A nanobody designed against DNA polymerase III subunit epsilon

The target was DNA polymerase III subunit epsilon, represented by a sequence that may cover only one domain. The site was a helical surface where leucines lay beside a few polar side chains, and the binder was a 113-residue nanobody.

Target sequence: MDPELLSLLVTRTMPFGKYQGRLIADLPGPYLAWFARKGFPPGELGRLLALMLELDHNGLSSLLTPLRQSAGKPSDKSQGKPAGKSAGKSVGKP

Starting binder sequence: DVQLVESGGGLVQPGGSLRLSCAASESISSMGLMAWYRQGPGEQRELVAVILSGGYILYADSVKGRFTISRDNAKNMVYLLMSNLRPEDTAVYYCNRGKDAPWGQGTQVTVSS

The two are predicted to dock like this:
Amino acid sequence: MDPELLSLLVTRTMPFGKYQGRLIADLPGPYLAWFARKGFPPGELGRLLALMLELDHNGLSSLLTPLRQSAGKPSDKSQGKPAGKSAGKSVGKP
Amino acid sequence: DVQLVESGGGLVQPGGSLRLSCAASESISSMGLMAWYRQGPGEQRELVAVILSGGYILYADSVKGRFTISRDNAKNMVYLLMSNLRPEDTAVYYCNRGKDAPWGQGTQVTVSS
Repeated sequence: MDPELLSLLVTRTMPFGKYQGRLIADLPGPYLAWFARKGFPPGELGRLLALMLELDHNGLSSLLTPLRQSAGKPSDKSQGKPAGKSAGKSVGKP
Repeated sequence: DVQLVESGGGLVQPGGSLRLSCAASESISSMGLMAWYRQGPGEQRELVAVILSGGYILYADSVKGRFTISRDNAKNMVYLLMSNLRPEDTAVYYCNRGKDAPWGQGTQVTVSS
């Protein structure tokens, strides 16, 4: 078990794709669900995406708020649109 | 389906401690998340603590630092250790496998002098 993985949800950003640069914890539920259908990436990123999907699916995302305060990163979920440069380099991944 | 039976509630004074138990009729090692919820008088049911399917633990802010969730796969038990109890912790406590799963009868915790 990797207990620090929870804190990474609110410190790590998506390294590629439509939401590159967005905190893992701020990724939209449908985007996370897409990985469940197509397969999560291997390694730490896949574990983070799967964990975040479990939280989002069960309505538990608000439990991350204290961890966000410790990390100094506010939530960006109120802005539902993709980042301006998200269209480019996503083609190599599921 | 899996039956979950809560026990261990009772009357305690402020500052006291209780350990709640959740007995499962089937193996909990094959279940997804396991959570404790509570419902106070006239209130909606709220999440208290959760063990996610990967073993990660999260708490509601109102109980963080005072409550500890754990599980014992060999005994098919999930526990909630409550310490430094306050009157606002008065509620019926439920264990559950997720918010859409069937609810048990719960166990009453009353914190009063």

All structures and outcomes were computed, not measured, with changes in binding reflecting how a structure prediction model judged each interface. Residues are numbered sequentially along each chain, not by an antibody scheme. Every replacement was made in the binder, and each variant was built on and compared with the best design so far, called the incumbent.

The first variant was L33D/S53I/Y59F. Binder L33 in CDR1 had rested on target N58, while in CDR2, S53 had hydrogen-bonded to target E54 and Y59 had grazed target L63. The prediction was that binding fell sharply, and no reliable pose emerged. Placing a carboxylate near target E54 and removing a hydroxyl that could bond to it were both plausible costs, but they could not be separated.

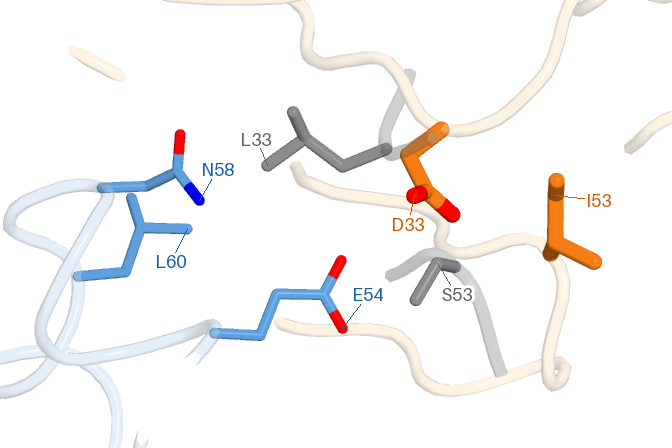
L33D and S53I laid onto the incumbent's pose near target E54, N58 and L60, with old side chains gray, new ones orange and target residues blue. In every panel, a dashed line is a polar contact in that particular model; some don't hold up in repeat predictions, and the text doesn't count them.

L33F/G54S/Y59W changed the same leucine and tyrosine, along with CDR2 G54, which had only brushed target M1 and E54. The model estimated that this diminished binding, and it could not place the binder with confidence. All three side chains grew, so crowding was a possible cause.

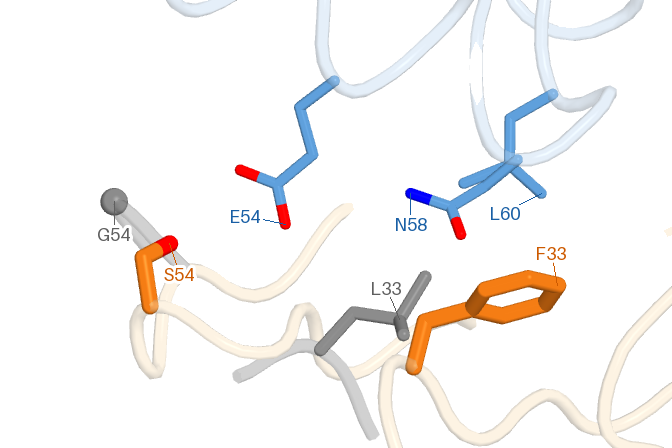
L33F and G54S, shown with target E54, N58 and L60.

I57T/K99P/A101S altered CDR2 I57, at the fringe of target L6, and two CDR3 residues: K99, which lay against target N58, and A101, which had no lasting contact. The predicted effect on binding was negative, and the docking was uncertain. Proline restricts the backbone and may have reshaped CDR3, although it was not tested alone.

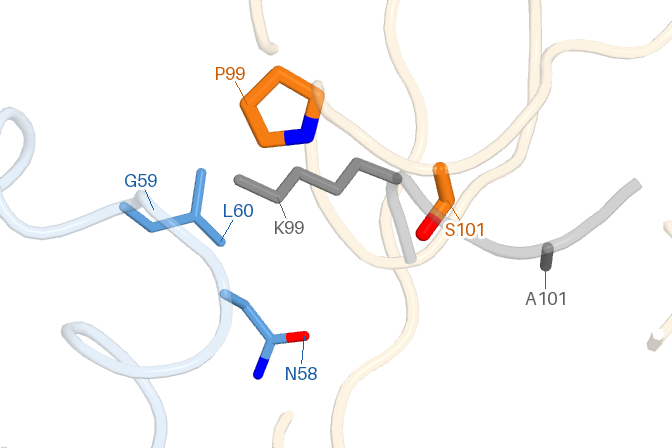
K99P and A101S, shown with target N58, G59 and L60.

L33S on its own exchanged the leucine against target N58 for a small polar residue. Predicted binding worsened, with no dependable pose. This single change suggested that the leucine's nonpolar bulk helped seat the binder, even though its partner was an asparagine.

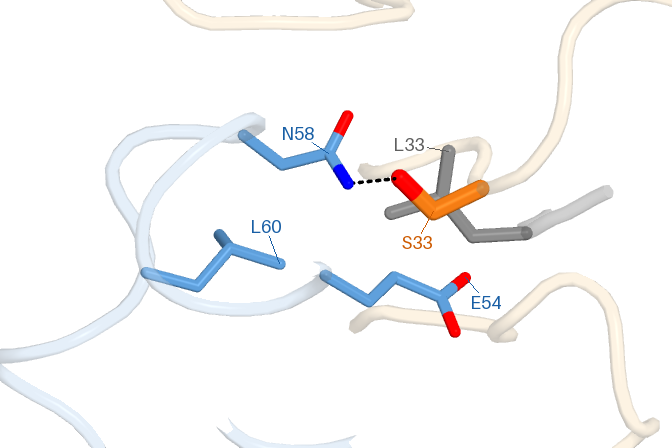
L33S, shown with target E54, N58 and L60.

S53G/Y56F/Y59F removed three hydroxyls from CDR2. Binder S53 had bonded to target E54, and Y59 had skimmed target L63. Binder Y56 had hydrogen-bonded to the backbone of target D2 while lying against that residue, P3, L5, L6 and L51. The variant was predicted to be a large regression from the incumbent, and its orientation was unresolved. It may have given up polar anchors without adding packing to compensate.

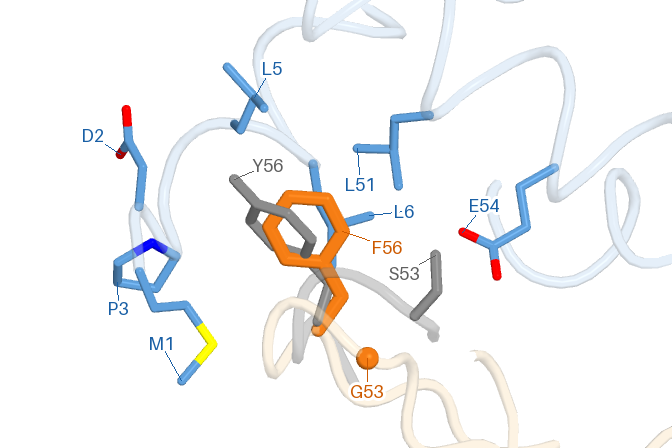
Y56F and S53G laid onto the incumbent's pose, with target M1, D2, P3, L5, L6, L51 and E54.

L52V shortened a CDR2 leucine that had packed against target E54 and L55. Following this replacement, the target was expected to be bound less well than by the incumbent. No trustworthy pose was found. Valine is also hydrophobic, so the position probably depended on leucine's reach and shape.

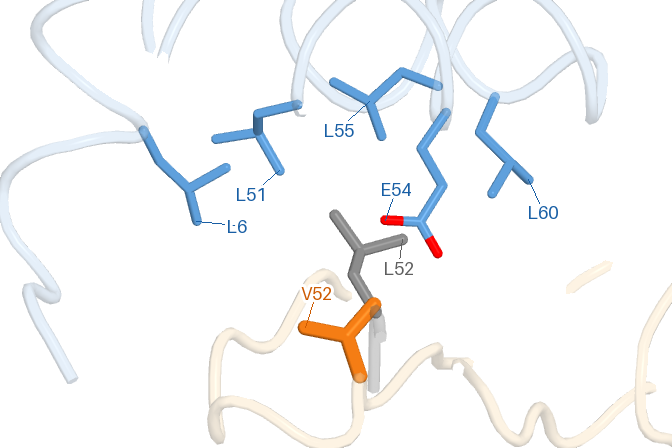
L52V laid onto the incumbent's pose, with target L6, L51, E54, L55 and L60.

In M31Y/I57T/G98S, CDR1 M31 had made no persistent contact, CDR2 I57 had grazed target L6, and CDR3 G98 had grazed target N58. The computed call was weaker binding, without a settled pose. Such marginal contacts did not explain the result, though an effect on loop shape was possible.

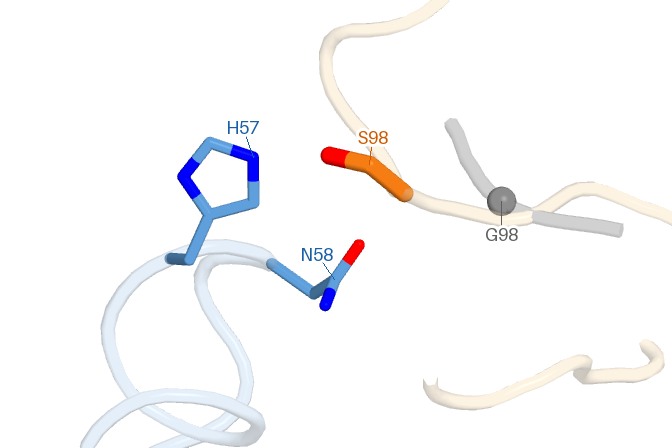
G98S, shown with target H57 and N58.

V50L/L52W/Y56R reworked the hydrophobic face of CDR2. Binder V50 had touched target L60, L52 had touched target E54 and L55, and Y56 had covered the patch around target L5, L6 and L51. The model estimated that binding was greatly diminished, and it gave no credible arrangement of the chains. Extra bulk and a charge facing leucines may both have fitted poorly.

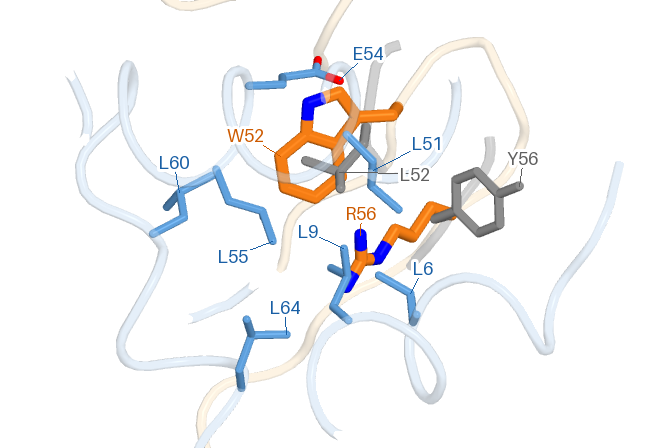
Y56R and L52W laid onto the incumbent's pose, with target L6, L9, L51, E54, L55, L60 and L64.

G54Y/L58Y/K99H put rings in place of binder G54, barely in reach of target M1 and E54, binder L58, which lay on target L6 and L63, and binder K99, beside target N58. The modelled effect on binding was unfavorable, and the binder's placement was doubtful. One of the rings may have lacked room, but the variant did not show which.

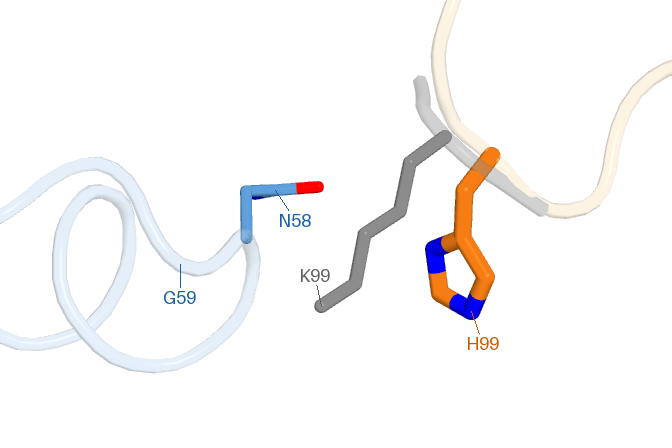
K99H laid onto the incumbent's pose, with target N58 and G59.

S53K/G54F/Y56V changed the tip of CDR2, where S53 had bonded to target E54, G54 had made only glancing contact, and Y56 had spanned target D2, P3, L5, L6 and L51. Predicted binding improved greatly, and this variant became the incumbent. Binder K53 packed against target A50 and E54 and kept the backbone hydrogen bond to the glutamate. Binder F54 reached target L5, R47 and A50, while V56 held target L5, L6 and L51 but gave up D2 and P3. Binder L52 also gained target L51. Broader nonpolar contact with the helices probably outweighed the lost side-chain hydrogen bonds, although no single replacement could be credited.

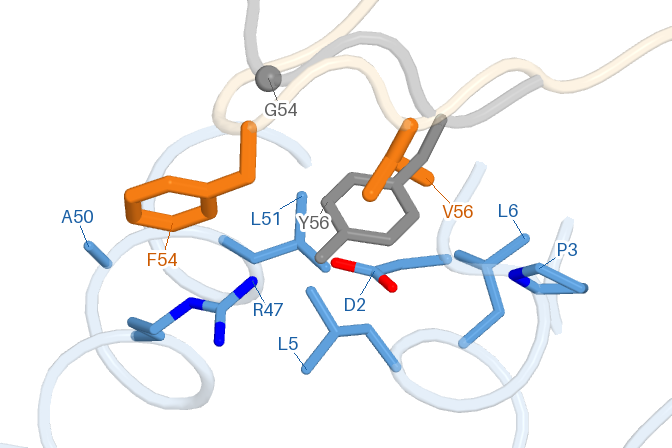
Y56V and G54F, shown with target D2, P3, L5, L6, R47, A50 and L51.

L33A/V56I/D100Y came next. Binder L33 had packed on target N58 and made a backbone hydrogen bond to target E54, V56 had sat on the leucine patch, and CDR3 D100 had hydrogen-bonded to target H57. The variant was a predicted regression from the incumbent. Binder A33 kept the backbone bond and packed on target E54 but left N58, and I56 found no new partners. Binder Y100 traded the H57 bond for packing on target N58 and G59, and binder K99 rearranged against the same pair. Binder L47, in the framework, lost target L60, and binder F54 lost target A50. Shrinking residue 33 may have contributed, as L33S had suggested, by letting the binder shift.

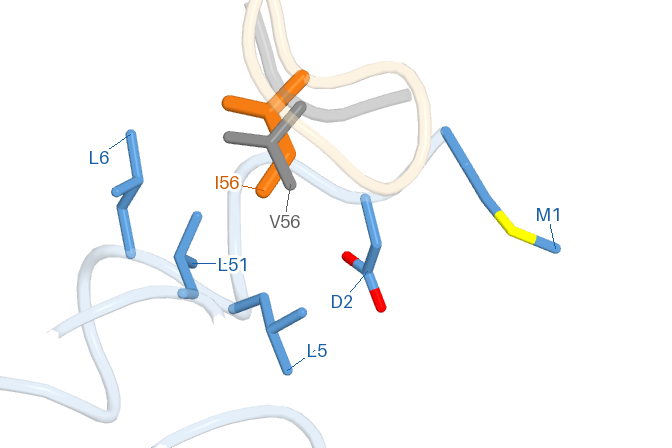
V56I, shown with target M1, D2, L5, L6 and L51.

M31H/G32S/A101S involved binder M31 and A101, neither in steady contact, and CDR1 G32, which had just brushed target E54. Following these replacements, the target was expected to be bound better than by the incumbent, and all three were carried forward. Binder S32 hydrogen-bonded to target E54, H31 and S101 remained without stable partners, and binder D100 lost its bond to target H57. A hydroxyl donor for the glutamate was the likeliest explanation, though it was not isolated.

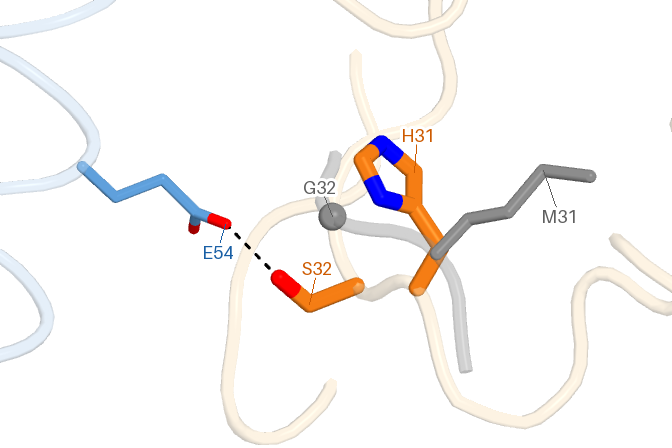
G32S and M31H, shown with target E54.

S32G/K53S/F54G restored three starting residues. Binder S32 had bonded to target E54, K53 had lain along target A50 and E54, and F54 had covered target L5, R47 and A50. The prediction was that binding dropped steeply. Binder S53 regained its side-chain bond to target E54, but G32 made no steady contact and G54 merely grazed target M1. Binder V56 slipped from target L5 to M1, binder L52 lost target L51, and binder K99 no longer packed on target N58. The three replaced residues apparently supported the wider interface as a group, and valine at 56 was not sufficient without them.

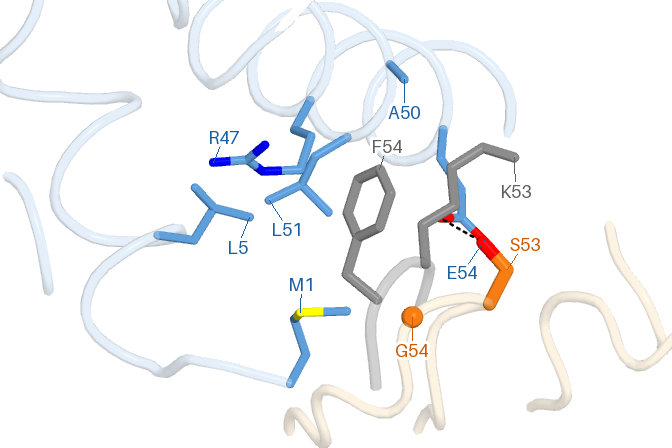
F54G and K53S, shown with target M1, L5, R47, A50, L51 and E54.

L33M/K53N/G55H replaced binder L33, then against target E54 and N58, binder K53, against target A50 and E54, and CDR2 G55, which had no consistent contact. The model estimated a large loss of binding and offered no convincing pose. Asparagine lacks lysine's long aliphatic stem and positive charge, but the loss of leucine's branched shape or glycine's backbone freedom could also have mattered.

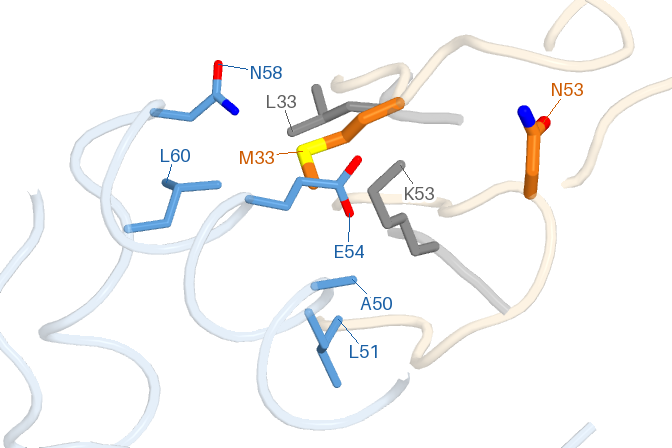
L33M and K53N laid onto the incumbent's pose, with target A50, L51, E54, N58 and L60.

G98L added a branched side chain in CDR3, where the glycine had lightly touched target N58. The predicted effect on binding was strongly negative, and the complex was poorly defined. Together with the earlier variant containing G98S, this suggested that the position had little room or needed a backbone conformation suited to glycine.

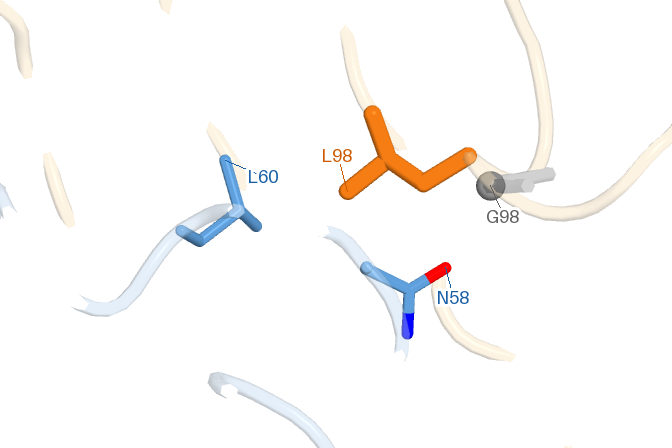
G98L laid onto the incumbent's pose, with target N58 and L60.

L58A trimmed the CDR2 leucine that had packed on target L6 and L63. Modelled binding improved, and the variant became the incumbent. Binder A58 retained target L63 and no longer reached L6, so the contacts did not account for the gain. A smaller residue may have let its neighbors settle more comfortably, which would also fit the poorer prediction for the variant containing L58Y.

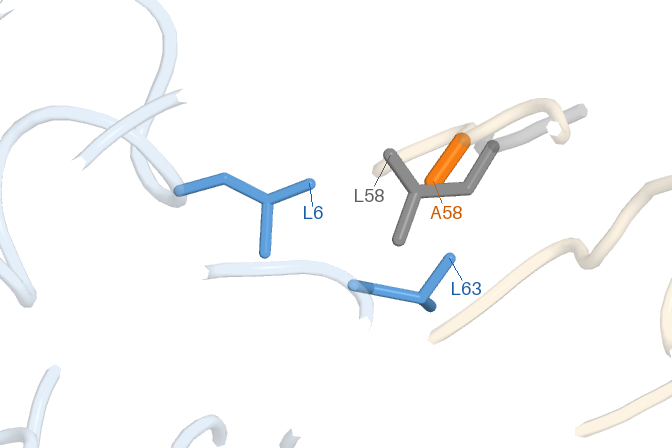
L58A, shown with target L6 and L63.

V50I enlarged a CDR2 valine that by then only skirted target L60 and L63. The computed result was a step back from the incumbent. The isoleucine touched the same leucines just as faintly, leaving no evident explanation in the contacts. As with the variant containing V50L, added bulk may have been hard to accommodate.

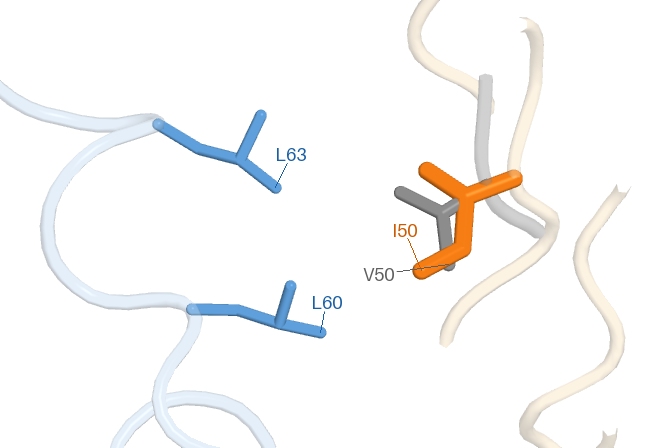
V50I, shown with target L60 and L63.

The best design overall carried M31H/G32S/S53K/G54F/Y56V/L58A/A101S. It was predicted to bind far better than the starting nanobody, with a confidently modelled interface.

Final binder sequence: DVQLVESGGGLVQPGGSLRLSCAASESISSHSLMAWYRQGPGEQRELVAVILKFGVIAYADSVKGRFTISRDNAKNMVYLLMSNLRPEDTAVYYCNRGKDSPWGQGTQVTVSS

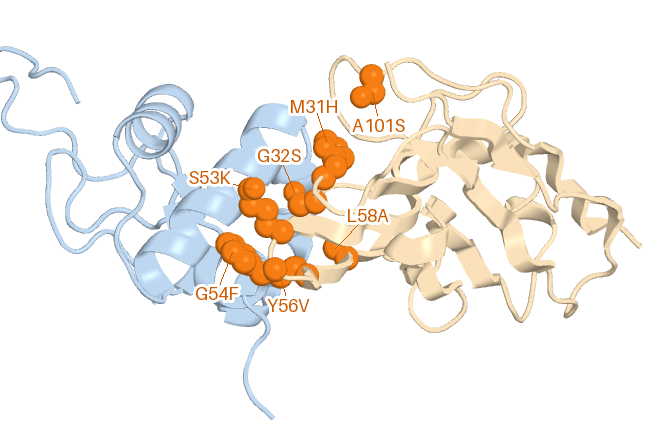
The whole final complex, with the target pale blue, the binder pale orange and side chains that differ from the start as orange spheres.

For this target, the predictions favored a largely nonpolar CDR2 surface combined with hydrogen bonds to target E54 and N58. The preferred binder had leucine at 52 against target L51, E54 and L55, phenylalanine at 54 over target R47 and A50, and a compact valine at 56 on target L5 and L6. Alanine at 58 met target L63, and framework L47, never varied, covered target L60 and L63. Target E54 was held by a hydroxyl at binder 32 and by the backbone of binder K53, whose long side chain lay along the helix. Leucine at binder 33 bridged target E54 and N58, and binder K99 made a backbone bond to the latter. The support for positions 32, 53, 54, 56 and 99 came only from combined replacements. Single replacements argued most directly against serine at binder 33, a shorter side chain at 52, and added bulk at 50, 58 or, above all, glycine 98.